# Side-chain swaps in a minibinder against a DUF302 protein

Our target was a bacterial DUF302 domain-containing protein.

Target sequence: MSYYMSKVIQASFDKALRRVTFNLQKEGFSIVTQLDMQETFKTKLNMDFRRYLILGICNAPFTYKVLQKEAKIGLLLPCNVVVDEVSPERIEVSIVDPVAGVRAIDSPSLLGEASQIRDKLKVVLAAI

Starting binder, our first template: SPEAIAQLLTRTLDEVLGKKPTSEIYSALEKAVEEYDKENGLSDEDDRVIIRFLNYFDKLQQQQ

Modelled complex:
Amino acid sequence: MSYYMSKVIQASFDKALRRVTFNLQKEGFSIVTQLDMQETFKTKLNMDFRRYLILGICNAPFTYKVLQKEAKIGLLLPCNVVVDEVSPERIEVSIVDPVAGVRAIDSPSLLGEASQIRDKLKVVLAAI
Amino acid sequence: SPEAIAQLLTRTLDEVLGKKPTSEIYSALEKAVEEYDKENGLSDEDDRVIIRFLNYFDKLQQQQ
Repeated sequence: MSYYMSKVIQASFDKALRRVTFNLQKEGFSIVTQLDMQETFKTKLNMDFRRYLILGICNAPFTYKVLQKEAKIGLLLPCNVVVDEVSPERIEVSIVDPVAGVRAIDSPSLLGEASQIRDKLKVVLAAI
Repeated sequence: SPEAIAQLLTRTLDEVLGKKPTSEIYSALEKAVEEYDKENGLSDEDDRVIIRFLNYFDKLQQQQ
């Protein structure tokens, strides 16, 4: 139904980001890309925006396996995690549901792999 | 302080690296940070140092 999983935590932005980083790495995910939207909008548009990071995360064994099965799945990779300061000391961490991605591209042979990654991402959210 | 937390992470890593599987290394680092936070508190700069350390360690493991 939903394309994402999320949790709001009470922390400073940097503390939330530390906890996200720790728990991703404990579950075997590397952060491979980072987009800082506050900085981007200030730099490119000269507009103020709240702290909002888009993190691209990768589990190398999973990524290798799915790219061998569905070459175009790279259009949906890496999985994104969003760290969003929705208000002071209220940080929403949202993670894409990889099962939703597999269903959206009508590639049911990957549902097992996507479910395993979703379960790991649920552990990450529970631990923060 | 940022220097104190960096030294703590370095010492903790030195004690377990090559002796423990990766999951236990991350658990040891997390425990050390939590104990430090309980006793001293962590500033935003401290958290940024921890994040930088974690990303550095992750890159080293990818070279293995």

Every structure and binding outcome here was predicted by computer, and none was measured.

## Design 1: E30→Q + L54→V + D58→Y

In the binder, E30 made a salt bridge with target K26, L54 lay against target T21 and F22, and D58 hydrogen-bonded to target S30. With all three swapped, predicted affinity fell sharply. The model could not place the binder reliably, and we could blame no single swap.

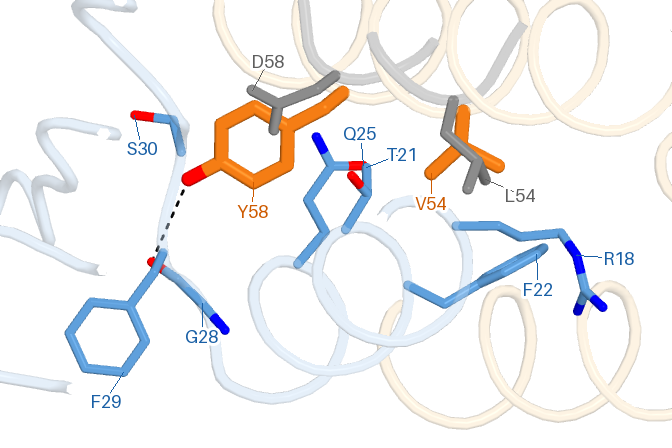
D58→Y and L54→V near target F22, Q25 and S30, with old side chains gray, new ones orange and target residues blue. Each close-up shows one of several predicted models, with close polar atoms joined by dashes; the text goes by what most predictions agree on, which may be fewer bonds.

## Design 2: Y26→I + I50→V + L54→A

Here three binder side chains shrank: Y26 had touched target F22, Q25 and K26, I50 target R18, and L54 target T21 and F22. The design was predicted to bind far worse. No dependable pose emerged, perhaps because too much packing surface went at once.

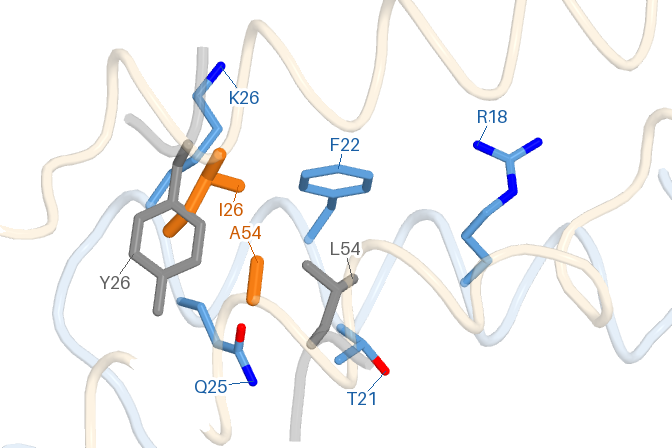
L54→A and Y26→I, overlaid on the template's pose near target F22 and Q25.

## Design 3: L29→N + D47→W

Binder L29 rested on target F22, while D47 paired with target R18. These swaps were expected to hurt badly. The binding geometry became uncertain; asparagine may have suited the aromatic ring poorly, or tryptophan may have been too bulky.

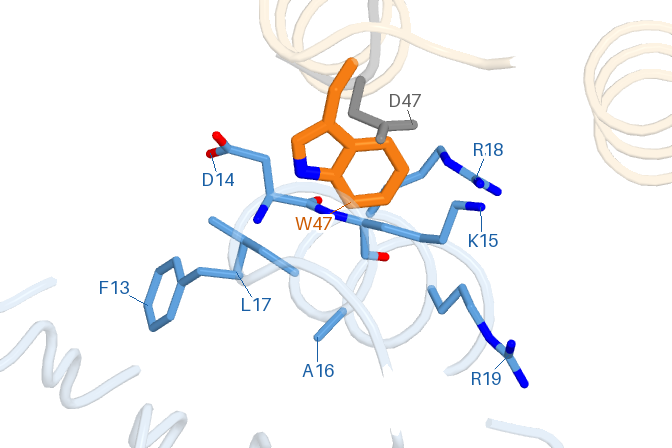
D47→W, overlaid on the template's pose near target D14, K15 and R18.

## Design 4: D37→E + D47→N

Binder D37 formed a salt bridge with target K15, and D47 formed one with target R18 while touching target D14. Predicted affinity rose, and this became the template. The longer E37 reached both K15 and R18, and N47 hydrogen-bonded to R18. The added reach may have helped, as may removing a negative charge beside D14.

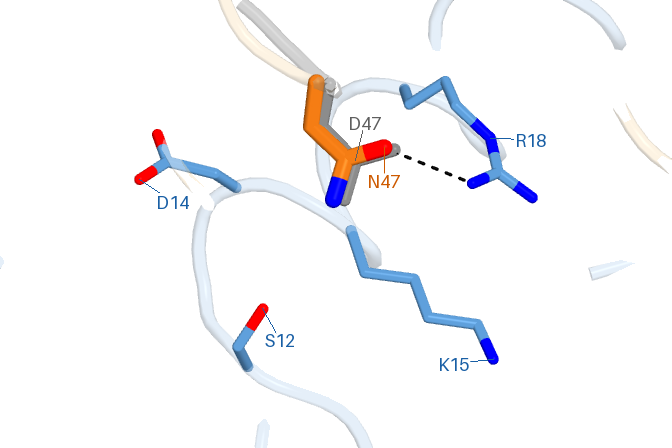
D47→N among target D14, K15 and R18.

## Design 5: I51→E + D58→Q

Binder I51 nestled against target L17 and R18, and D58 bonded to target S30. By the model, this design was far less likely to bind. It had no trustworthy pose, and putting a charge against greasy L17 was one plausible cause.

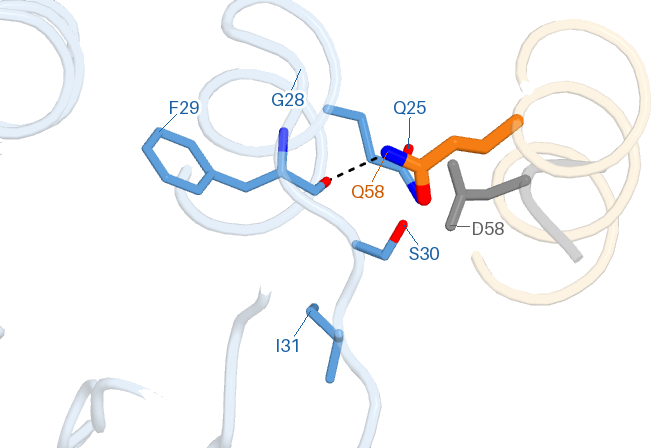
D58→Q near target Q25 and S30.

## Design 6: D44→Q + N47→Q + D58→K

All three binder residues made hydrogen bonds, to target S12, R18 and S30 respectively. The swaps were predicted to destabilize the complex severely. The pose was unresolved, so we could only suspect that longer side chains missed those partners.

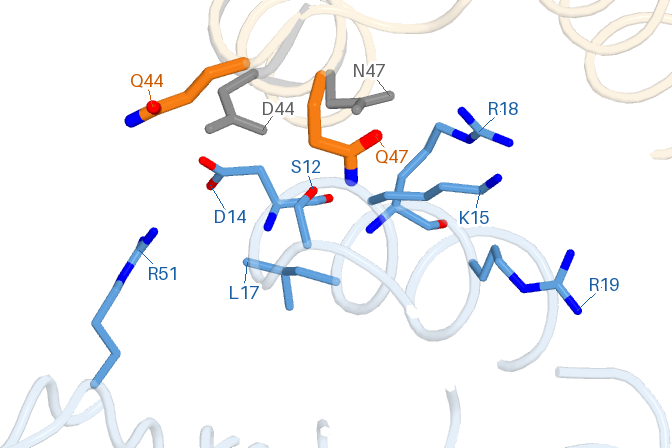
N47→Q and D44→Q, overlaid on the template's pose near target S12, D14 and R18.

## Design 7: S27→W + I51→M

Binder S27 only grazed target K26, while I51 sat against target L17 and R18. Predicted affinity dropped steeply. Yet W27 now leaned on K26, and M51 added target T21, although binder N47 left target K15. The contacts did not explain so large a loss.

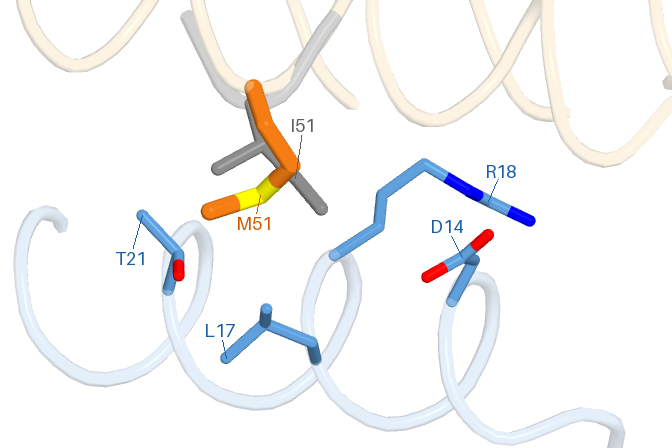
I51→M beside target L17, R18 and T21.

## Design 8: D44→T + N55→G

Binder D44 bonded to target S12, close to the like charge of target D14; N55 brushed target T21, Q25 and I31. This pair was expected to hurt greatly. T44 bonded instead to target D14 and R51, G55 made no lasting contact, and binder N47 and R48 lost some packing. Perhaps the helix shifted, or glycine loosened it.

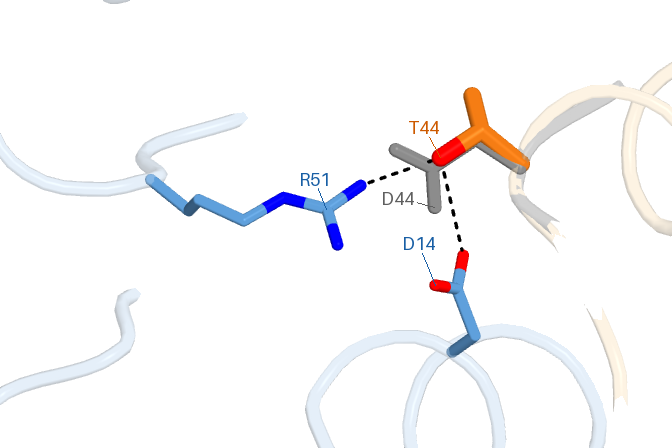
D44→T near target D14 and R51, with the old binder overlaid on the new pose.

## Design 9: Y26→F + L29→Y + E37→D

In the template, Y26 touched target Q25, L29 touched target F22, and E37 bridged target K15 and R18. The design was predicted to bind worse. Both new rings met F22, but binder V33 and I50 lost it, and D37 had no steady partner. Crowding around F22 or the missing salt bridges could have been responsible.

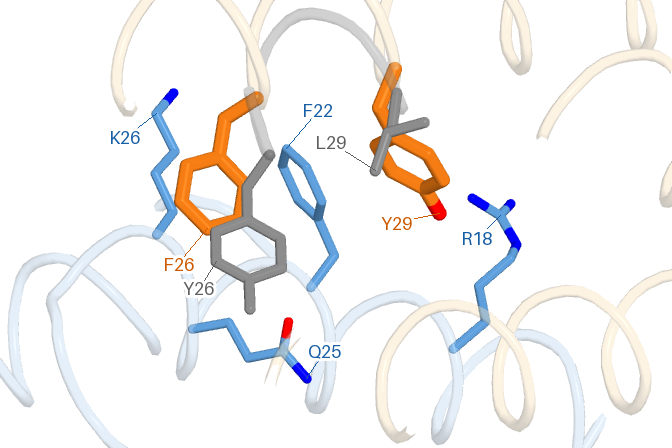
Y26→F and L29→Y around target F22, Q25 and K26.

## Design 10: Y26→F + I50→V + L54→V

Binder Y26 met target Q25, I50 met target R18 and F22, and L54 met target T21, F22 and Q25. Predicted affinity hardly moved, and the template stayed. F26 and V50 kept those partners, while V54 kept only F22. A hydrogen bond gained between binder N55 and Q25 may have compensated.

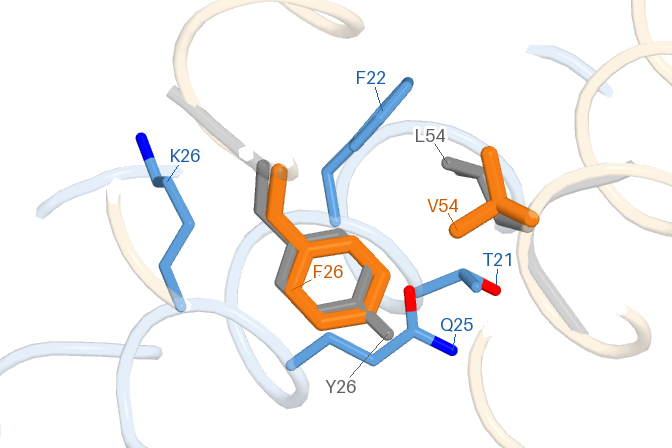
L54→V and Y26→F near target T21, F22 and Q25.

## Design 11: E37→K + I51→E

Binder E37 paired with target K15 and R18, and I51 covered target L17. The model made binding far less likely and offered no reliable pose. Lysine probably faced repulsion from those positive residues, while glutamate again replaced a hydrophobic contact.

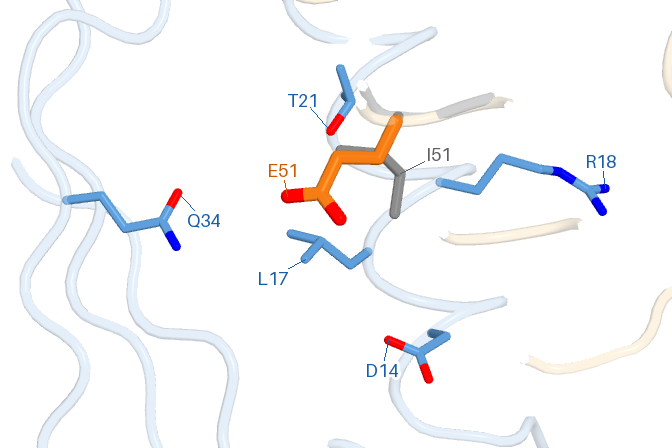
I51→E, overlaid on the template's pose near target L17 and R18.

## Design 12: I51→Y + L54→K

Together, binder I51 and L54 covered target L17, R18, T21 and F22. Swapping them was predicted to destabilize the complex greatly. The binder found no convincing placement, suggesting that this patch tolerated the large ring or the charge poorly.

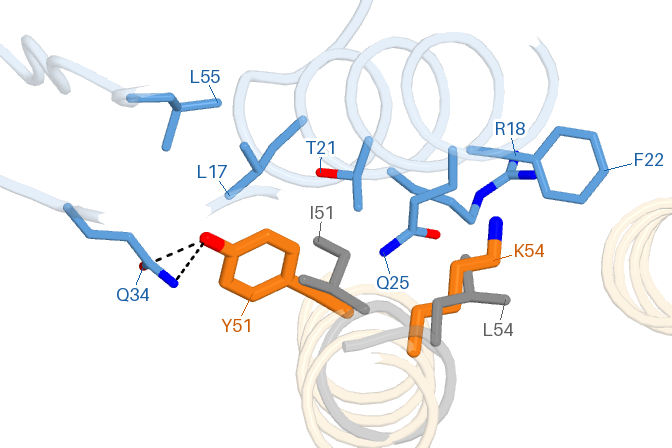
I51→Y and L54→K near target L17, R18, T21 and F22.

## Design 13: P21→S + Y26→I + Y56→R

Binder Y26 touched target Q25, whereas P21, in a binder loop, and Y56, on its third helix, had no regular target partner. This design was predicted to bind better and became the template. I26 lay against target Q25 and K26, while S21 and R56 stayed out of steady contact. Isoleucine may have fitted better with I50 and L54 intact, but the other swaps could have acted indirectly.

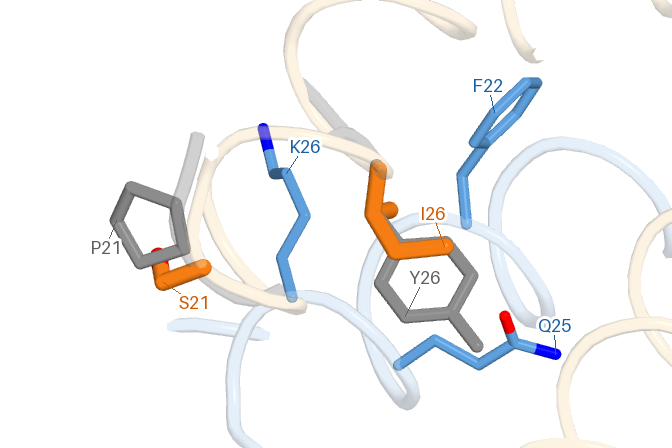
Y26→I and P21→S, with target F22, Q25 and K26.

## Design 14: E37→D + D58→T

Binder E37 bridged target K15 and R18, and D58 touched target Q25 and bonded to target S30. Predicted affinity fell. D37 merely skimmed R18, and T58 bonded to Q25 instead of S30. As in design 9, aspartate seemed too short, though it was not tested alone.

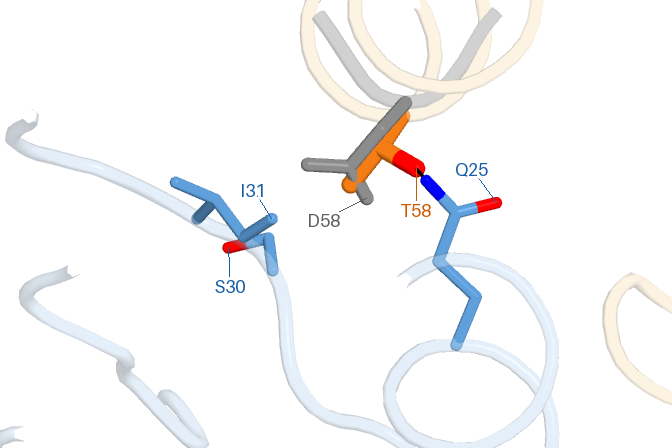
D58→T near target Q25, S30 and I31.

## Design 15: A6→S + I50→V

Binder A6 made no lasting target contact, and I50 lay on target R18 and F22. The swaps were expected neither to help nor to hurt, so the template stood. S6 remained uninvolved and V50 kept both partners, apparently with a carbon to spare.

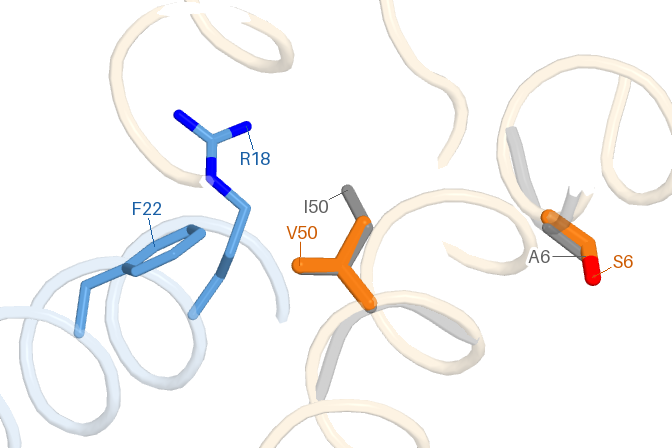
I50→V and A6→S, with target R18 and F22.

## Design 16: K38→R + I50→V

Binder K38 had no steady target partner, while I50 again met target R18 and F22. By the model, binding was about as likely as before, and the template stayed. R38 gained no partner and V50 held both, which probably explained the tie.

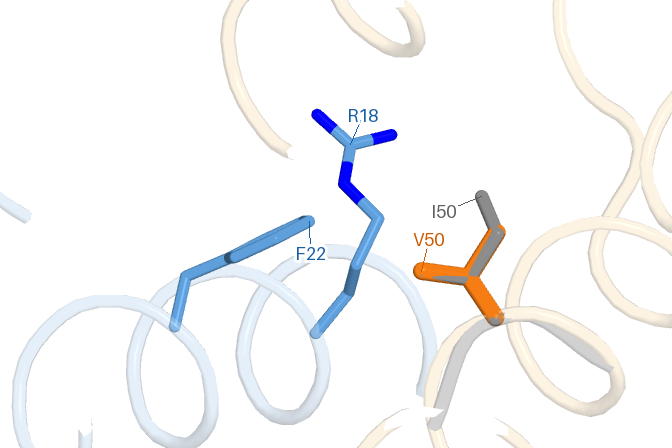
I50→V against target R18 and F22.

## Design 17: S27→A + L54→A + L60→E

Binder S27 grazed target K26, L54 rested on target T21 and F22, and L60 had no lasting target contact. Predicted affinity was essentially unchanged, leaving the template in place. A27 and E60 behaved like their predecessors. A54 lost T21 but kept F22 and its backbone bond to target Q25, and a new bond from binder N55 to Q25 may have offset the loss.

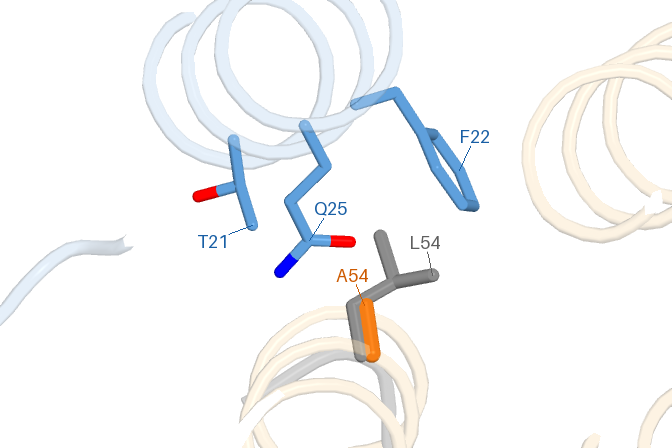
L54→A near target T21, F22 and Q25.

## The resulting binder

The best overall was design 13, carrying P21→S + Y26→I + D37→E + D47→N + Y56→R. It was predicted to bind far better than the start, with a confidently modelled interface.

Final sequence: SPEAIAQLLTRTLDEVLGKKSTSEIISALEKAVEEYEKENGLSDEDNRVIIRFLNRFDKLQQQQ

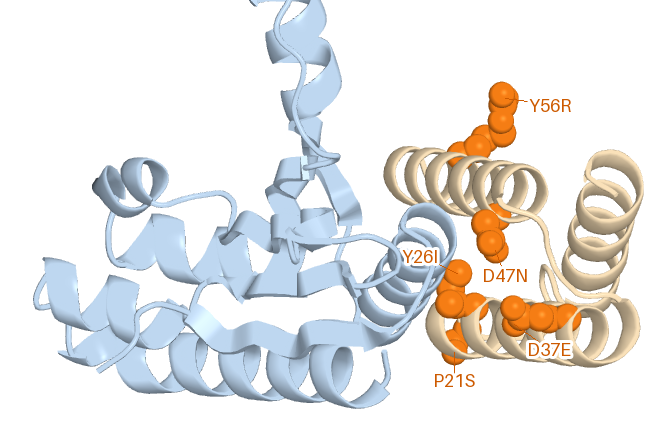
The whole complex, with the target pale blue, the binder pale orange and side chains changed from the start as orange spheres.

So what did this target want? The predictions favored hydrophobic side chains at binder positions 29, 33, 50, 51 and 54, covering target L17, R18, T21 and F22, with isoleucine at 26 beside target Q25 and K26. Positions 50 and 54 could shrink in some combinations. Every design replacing I51 fared far worse, though each carried another swap.

Around that core, the predictions favored matched polar groups: binder E37 reaching target K15 and R18, neutral N47 beside target D14, E30 pairing with target K26, and R48 with target D14. Binder D44 hydrogen-bonded to target S12, and D58 and Q62 to target S30.

Judging from combined swaps, the things to avoid were charge or extra bulk at binder positions 51 and 54, a shorter or positive residue at 37, replacing L29, D44 or D58, and trimming several packing residues deeply at once.